Engineer: The target is segregation and condensation protein B from Thermoanaerobacteraceae: MDIDCIIESILFAAGRPVKIKTLSDVLNISTKEVIESFNRLKSDYERENRGVKVLMINDSIVMSSNEVYAEYIKKALGLDIKQGLSQAALEVLSIIAYNQPITRIDIEKIRGVKCEKAINTLLEFNLIKEDGRINAPGRAILYSTTDEFLKYFNLPSLKDLPPLDDIT

The starting binder is: SSSRKSLYLLYAAVLYLGAGETGDKEELKKFYQKAMKRMEEEGVPEEDKEKVKKLYEKLREKIQ

Analyst: All structures and effects of substitutions here are inferred from computational predictions, not measured.

Engineer: The first design combines L10K and V14T in binder helix 1. Leu10 touches target Glu91 and Ile95, and Val14 touches target Leu90 and Glu91. How does affinity change?

Analyst: It is predicted to fall, so the starting binder remains the incumbent. Lys10 keeps leucine's partners, reaches target Ile110 and hydrogen-bonds to the target's Arg111 backbone. However, binder Thr14 and Tyr11 lose contact with Glu91, which may outweigh those gains. Either substitution could be responsible.

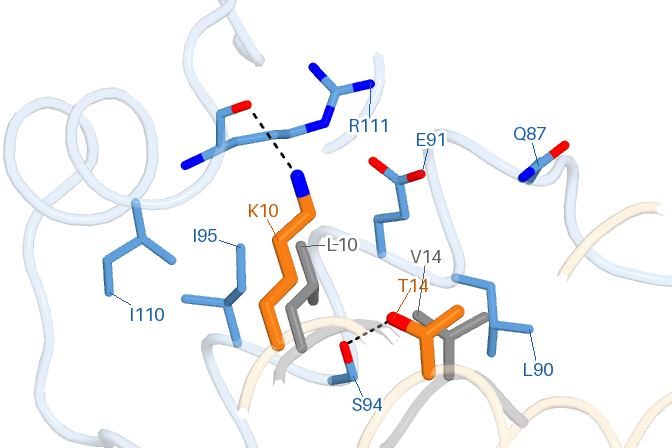
L10K and V14T near target Leu90, Glu91, Ile95 and Arg111, with old side chains gray, new ones orange and target residues blue. The close-ups each come from a single predicted structure, whose polar contacts are dashed; the description keeps to bonds found in a majority of the models.

Engineer: Binder Glu21, in helix 1, hydrogen-bonds to the target's Leu85 backbone and to Tyr152, which it also lies against. Where does E21K rank?

Analyst: Far below the incumbent in predicted binding. No reliable bound arrangement emerges, but this site may tolerate a positive charge poorly.

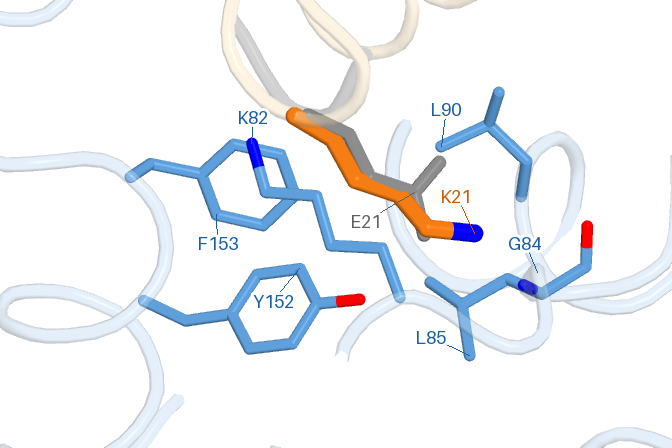
E21K overlaid on the earlier pose, near target Lys82, Leu85 and Tyr152.

Engineer: Leu55, in binder helix 3, rests against target Ile167. How would you classify L55R?

Analyst: As strongly affinity-reducing in the prediction. The binder's placement becomes uncertain; charged arginine is presumably a poor partner for nonpolar isoleucine.

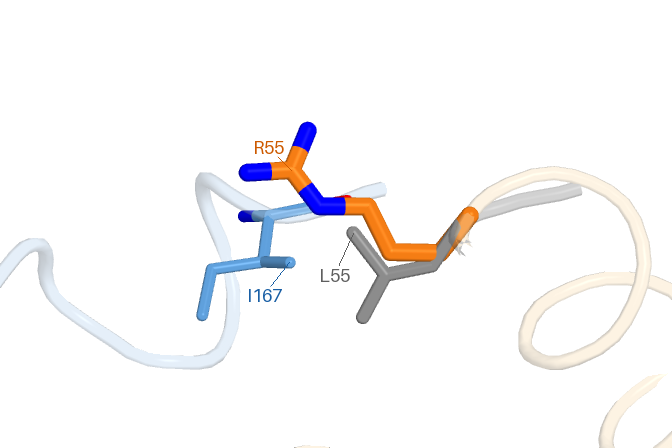
L55R overlaid on the earlier pose, beside target Ile167.

Engineer: Binder Leu17 contacts target Ser94 and Phe153, while Arg38, in binder helix 2, hydrogen-bonds to the target's Arg111 backbone. Is L17P with R38M good or bad for binding?

Analyst: Predicted to be very bad, with no dependable pose. Proline lacks the backbone hydrogen a helix needs and may distort helix 1, though its effect cannot be separated from R38M's.

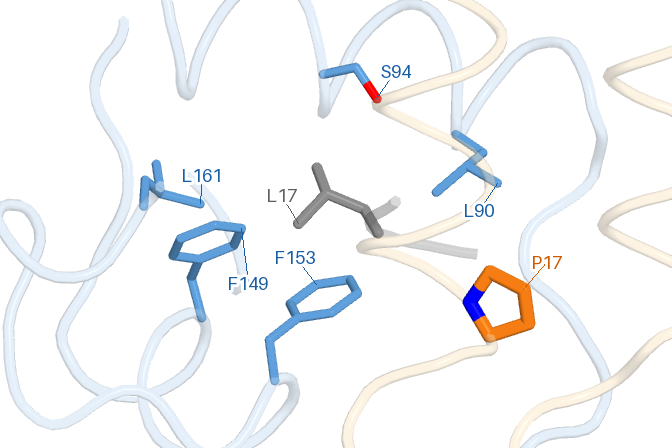
L17P overlaid on the earlier pose, near target Ser94 and Phe153.

Engineer: Ala35, in binder helix 2, only grazes target Gln87. What does A35S do to affinity?

Analyst: It is predicted to raise it, and this design becomes the incumbent. Ser35 hydrogen-bonds to Gln87, and binder Arg38 gains a salt bridge with target Glu91, although it also sits near the target's positive Arg111. The small hydroxyl probably supplies a polar partner without crowding.

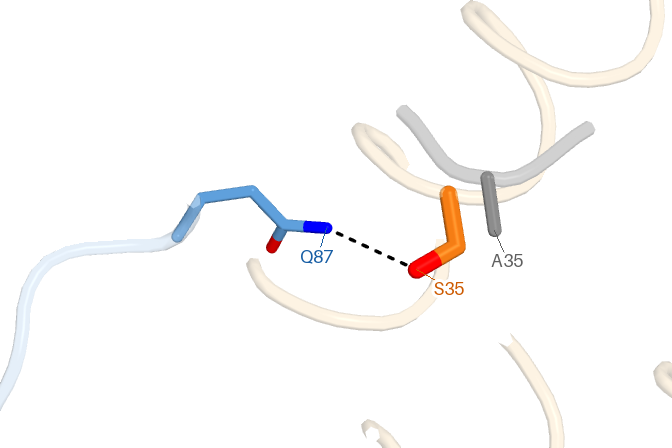
A35S beside target Gln87.

Engineer: With Ser35 carried forward, how does L10D with L17Y rank? Binder Leu10 meets target Glu91 and Ile95, and Leu17 meets target Ser94 and Phe153.

Analyst: Far below the incumbent, by prediction, and without a trustworthy complex. Aspartate might repel Glu91, and tyrosine might be too bulky, but neither is tested alone.

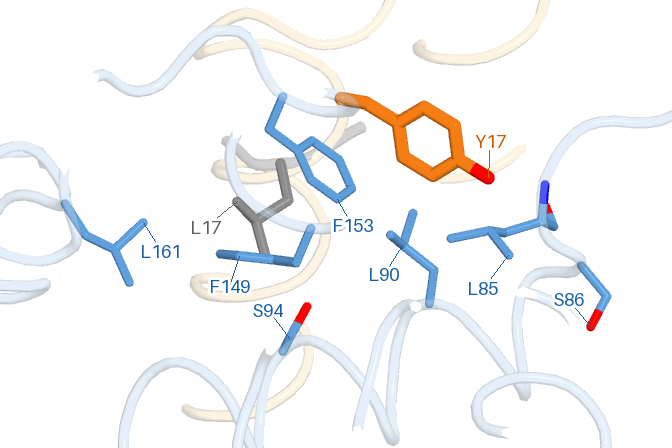
L17Y overlaid on the earlier pose, near target Leu90, Ser94 and Phe153.

Engineer: How do you classify L10A alone, which shortens the side chain touching target Glu91 and Ile95?

Analyst: As sharply reducing the expected affinity. The binding arrangement is unresolved, but alanine is probably too short to cover Ile95 as leucine does.

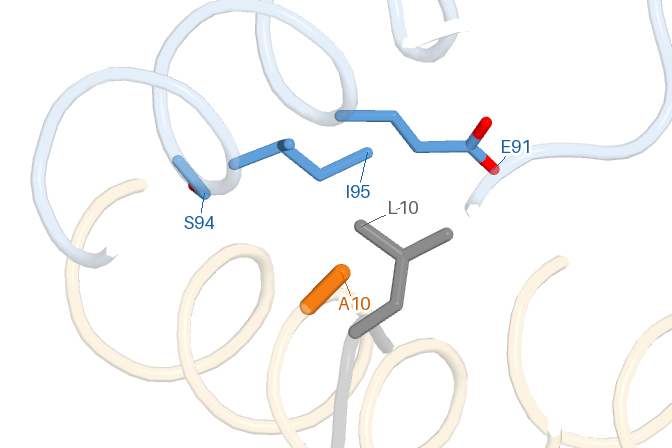
L10A near target Glu91, Ser94 and Ile95.

Engineer: Binder Val14 sits against target Leu90 and Glu91. Is V14I good or bad?

Analyst: Very bad for predicted binding, leaving no clear placement. Isoleucine adds just one carbon, which suggests a tight fit with little spare room.

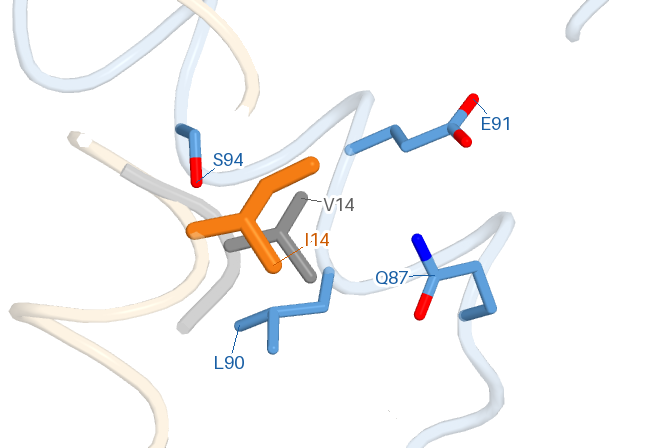
V14I near target Gln87, Leu90 and Glu91.

Engineer: Lys34, in binder helix 2, leans on target Gln87. How does K34Y change affinity?

Analyst: It is expected to lower it. Tyr34 still touches Gln87, but neighboring binder Ser35 loses its hydrogen bond there, perhaps because the ring disturbs the geometry. Binder Arg38 is no longer close to target Arg111, which apparently does not compensate.

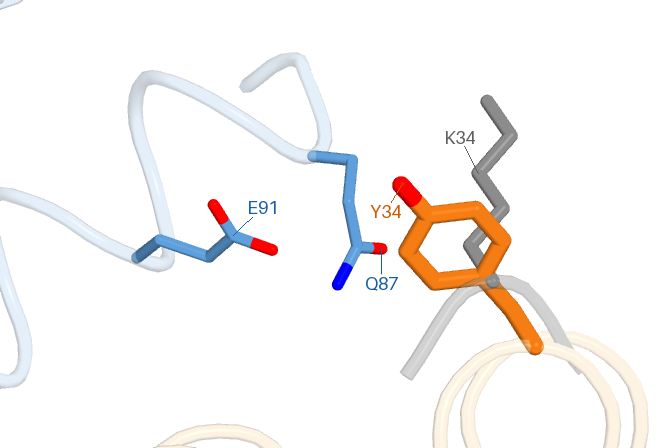
K34Y near target Gln87 and Glu91.

Engineer: Binder Thr22, in helix 1, and Gln64, at the chain's end, have no consistent target contacts. Where does T22Y with Q64Y rank?

Analyst: Far below the incumbent in modelled binding, with no settled pose. The contacts do not explain this result.

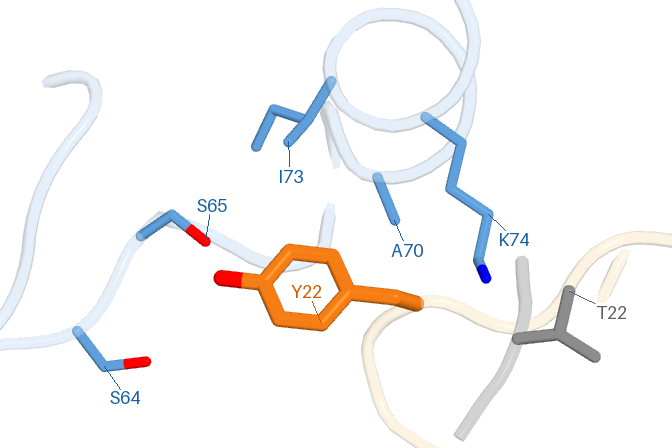
T22Y overlaid on the earlier pose, with target Ala70, Ile73 and Lys74.

Engineer: Which class does V14H fall into, replacing the valine against target Leu90 and Glu91?

Analyst: Strongly affinity-reducing, as computed. The binder cannot be placed reliably. A larger, polar ring plausibly overfills the space, consistent with the isoleucine result.

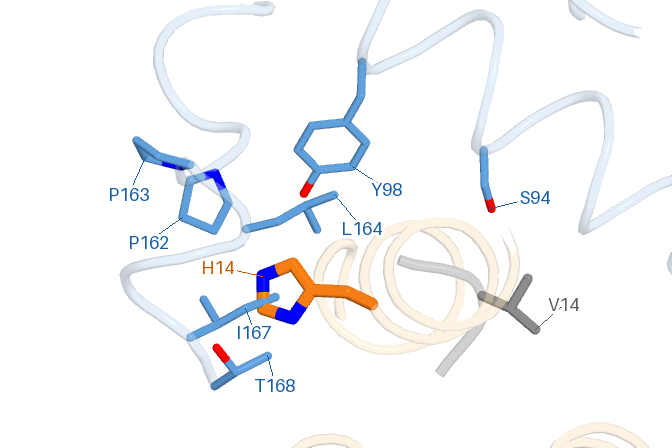
V14H overlaid on the earlier pose, with target Ser94, Tyr98 and Leu164.

Engineer: In the incumbent, Glu21 hydrogen-bonds to the target's Leu85 backbone and Tyr152, and touches target Tyr152 and Phe153. Good or bad: E21M?

Analyst: Good for predicted binding, so Met21 joins Ser35 in the incumbent. It nestles against target Leu85, Tyr152 and Phe153, and makes a backbone hydrogen bond with target Lys82. A flexible, nonpolar side chain seems to suit this largely hydrophobic patch well enough to outweigh glutamate's lost hydrogen bonds.

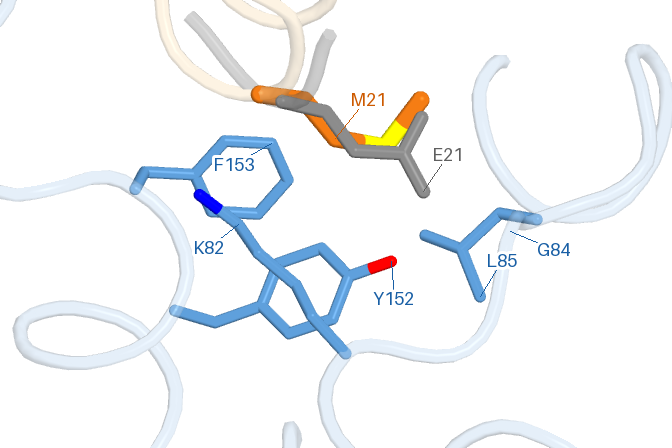
E21M near target Lys82, Leu85, Tyr152 and Phe153.

Engineer: Binder Ser35 hydrogen-bonds to target Gln87. How does S35D affect affinity?

Analyst: The prediction is a large drop. Asp35 keeps that bond, but binder Tyr11 loses contact with target Glu91. Added negative charge may be unwelcome in the neighborhood of Glu91, even with the hydrogen bond intact.

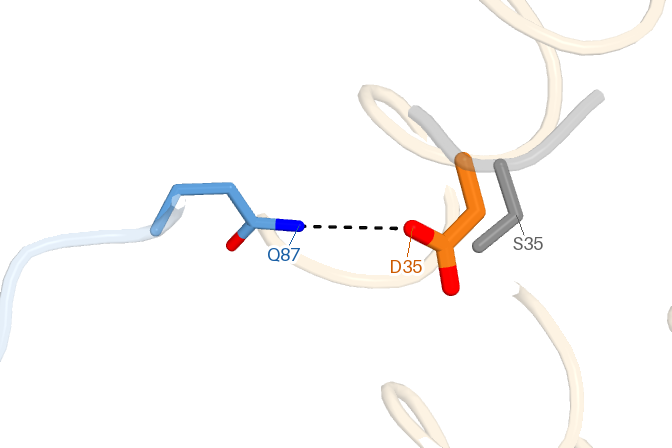
S35D beside target Gln87.

Engineer: How does V14F with S35F rank? Binder Val14 contacts target Leu90 and Glu91, and Ser35 bonds to target Gln87.

Analyst: Its predicted binding is far below the incumbent's, with no convincing complex. Both rings could crowd the interface, and Phe35 lacks serine's hydroxyl, but their separate costs are unknown.

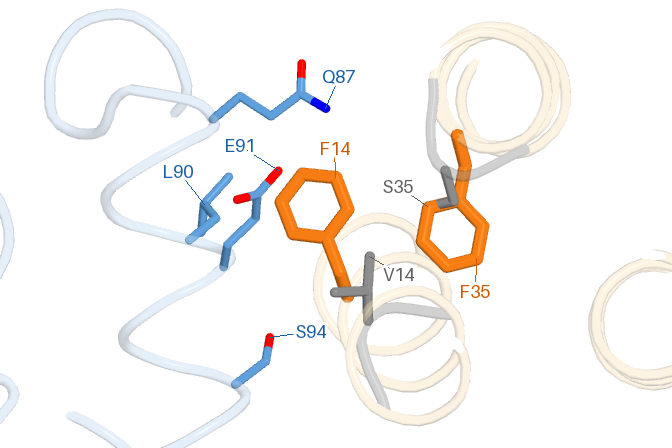
V14F and S35F near target Gln87, Leu90 and Glu91.

Engineer: In binder helix 2, Phe31 lies against target Leu90, while Arg38 now only brushes target Glu91 and Arg111. How would you classify F31H with R38Q?

Analyst: As about neutral for computed affinity, so the incumbent stays. His31 keeps the Leu90 contact and hydrogen-bonds to target Gln87, while Gln38 hydrogen-bonds to Glu91. These bonds may only repay the cost of taking polar groups out of water, or the substitutions may offset each other.

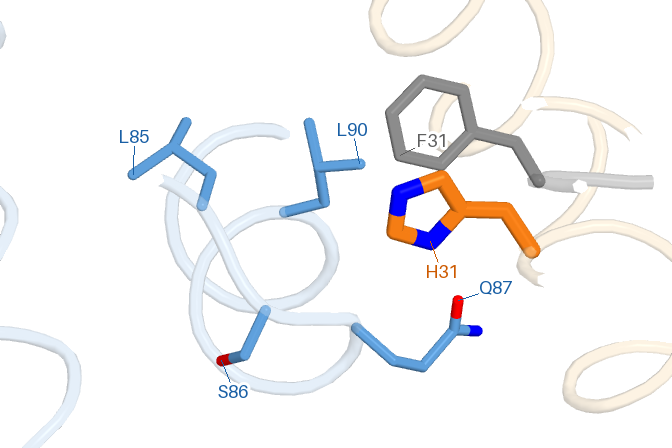
F31H near target Gln87 and Leu90.

Engineer: Binder Leu17 contacts target Ser94, Phe149 and Phe153. Is L17N good or bad for binding?

Analyst: It is predicted to be very bad, so Leu17 is retained. No dependable pose emerges; polar asparagine is probably a poor match for those aromatic rings.

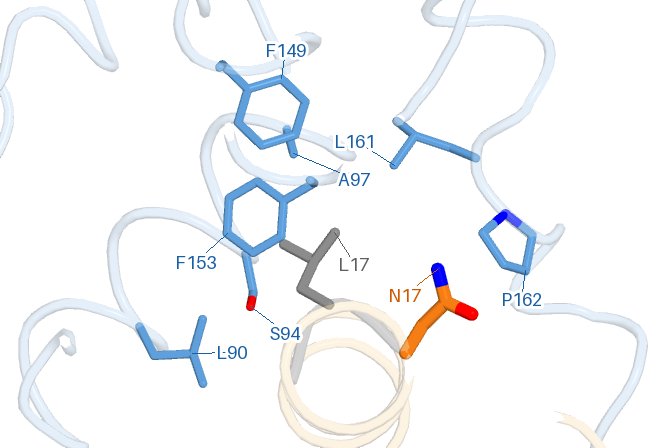
L17N overlaid on the earlier pose, near target Ser94, Phe149 and Phe153.

Engineer: Gly20, in binder helix 1, makes only glancing contact with target Lys82, Phe153 and Asn154, and binder Leu55 touches target Ile167. How does G20I with L55Y change affinity?

Analyst: It rises, according to the prediction, and this design becomes the incumbent. Ile20 settles against Phe153 and Tyr55 keeps the Ile167 contact, although binder Leu17 loses a contact with target Phe149. Isoleucine may add nonpolar surface and steady the helix compared with glycine, but neither substitution can be credited alone.

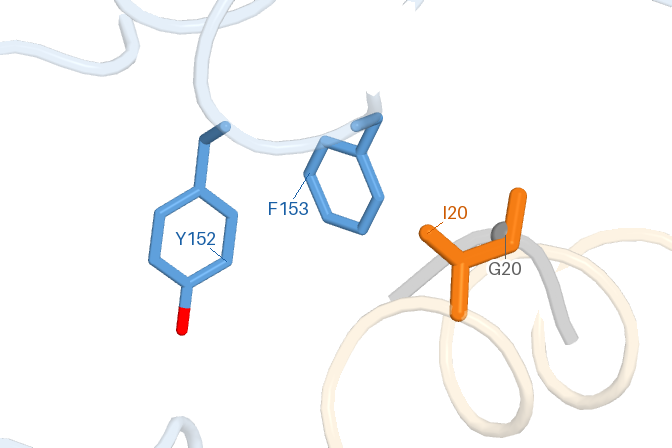
G20I near target Tyr152 and Phe153.

Engineer: Which design is best overall?

Analyst: The one carrying G20I, E21M, A35S and L55Y, whose predicted binding ranks far above the start, with a confidently modelled interface: SSSRKSLYLLYAAVLYLGAIMTGDKEELKKFYQKSMKRMEEEGVPEEDKEKVKKYYEKLREKIQ

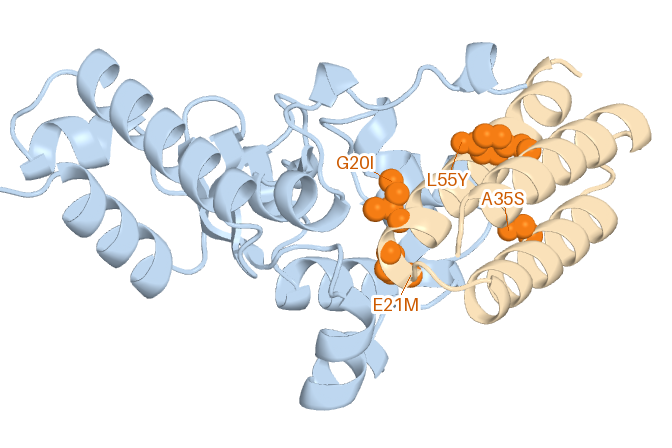
The final complex, with the target pale blue, the binder pale orange and side chains that differ from the start as orange spheres.

Engineer: What does this target want from a binder?

Analyst: The predictions favor a mostly nonpolar face on binder helix 1: Leu10 reaching target Ile95, compact Val14 against target Leu90, Leu17 and Ile20 on target Phe153, and Met21 against target Leu85 and Tyr152. Helix 2 supplies polar partners, with small, neutral Ser35 bonding to target Gln87 and Arg38 pairing with target Glu91. On helix 3, leucine or tyrosine at 55 covers target Ile167.

They disfavor shortening binder Leu10, enlarging Val14, putting asparagine at 17 or tyrosine at 34, positive charge at 21 or 55, and negative charge at 35.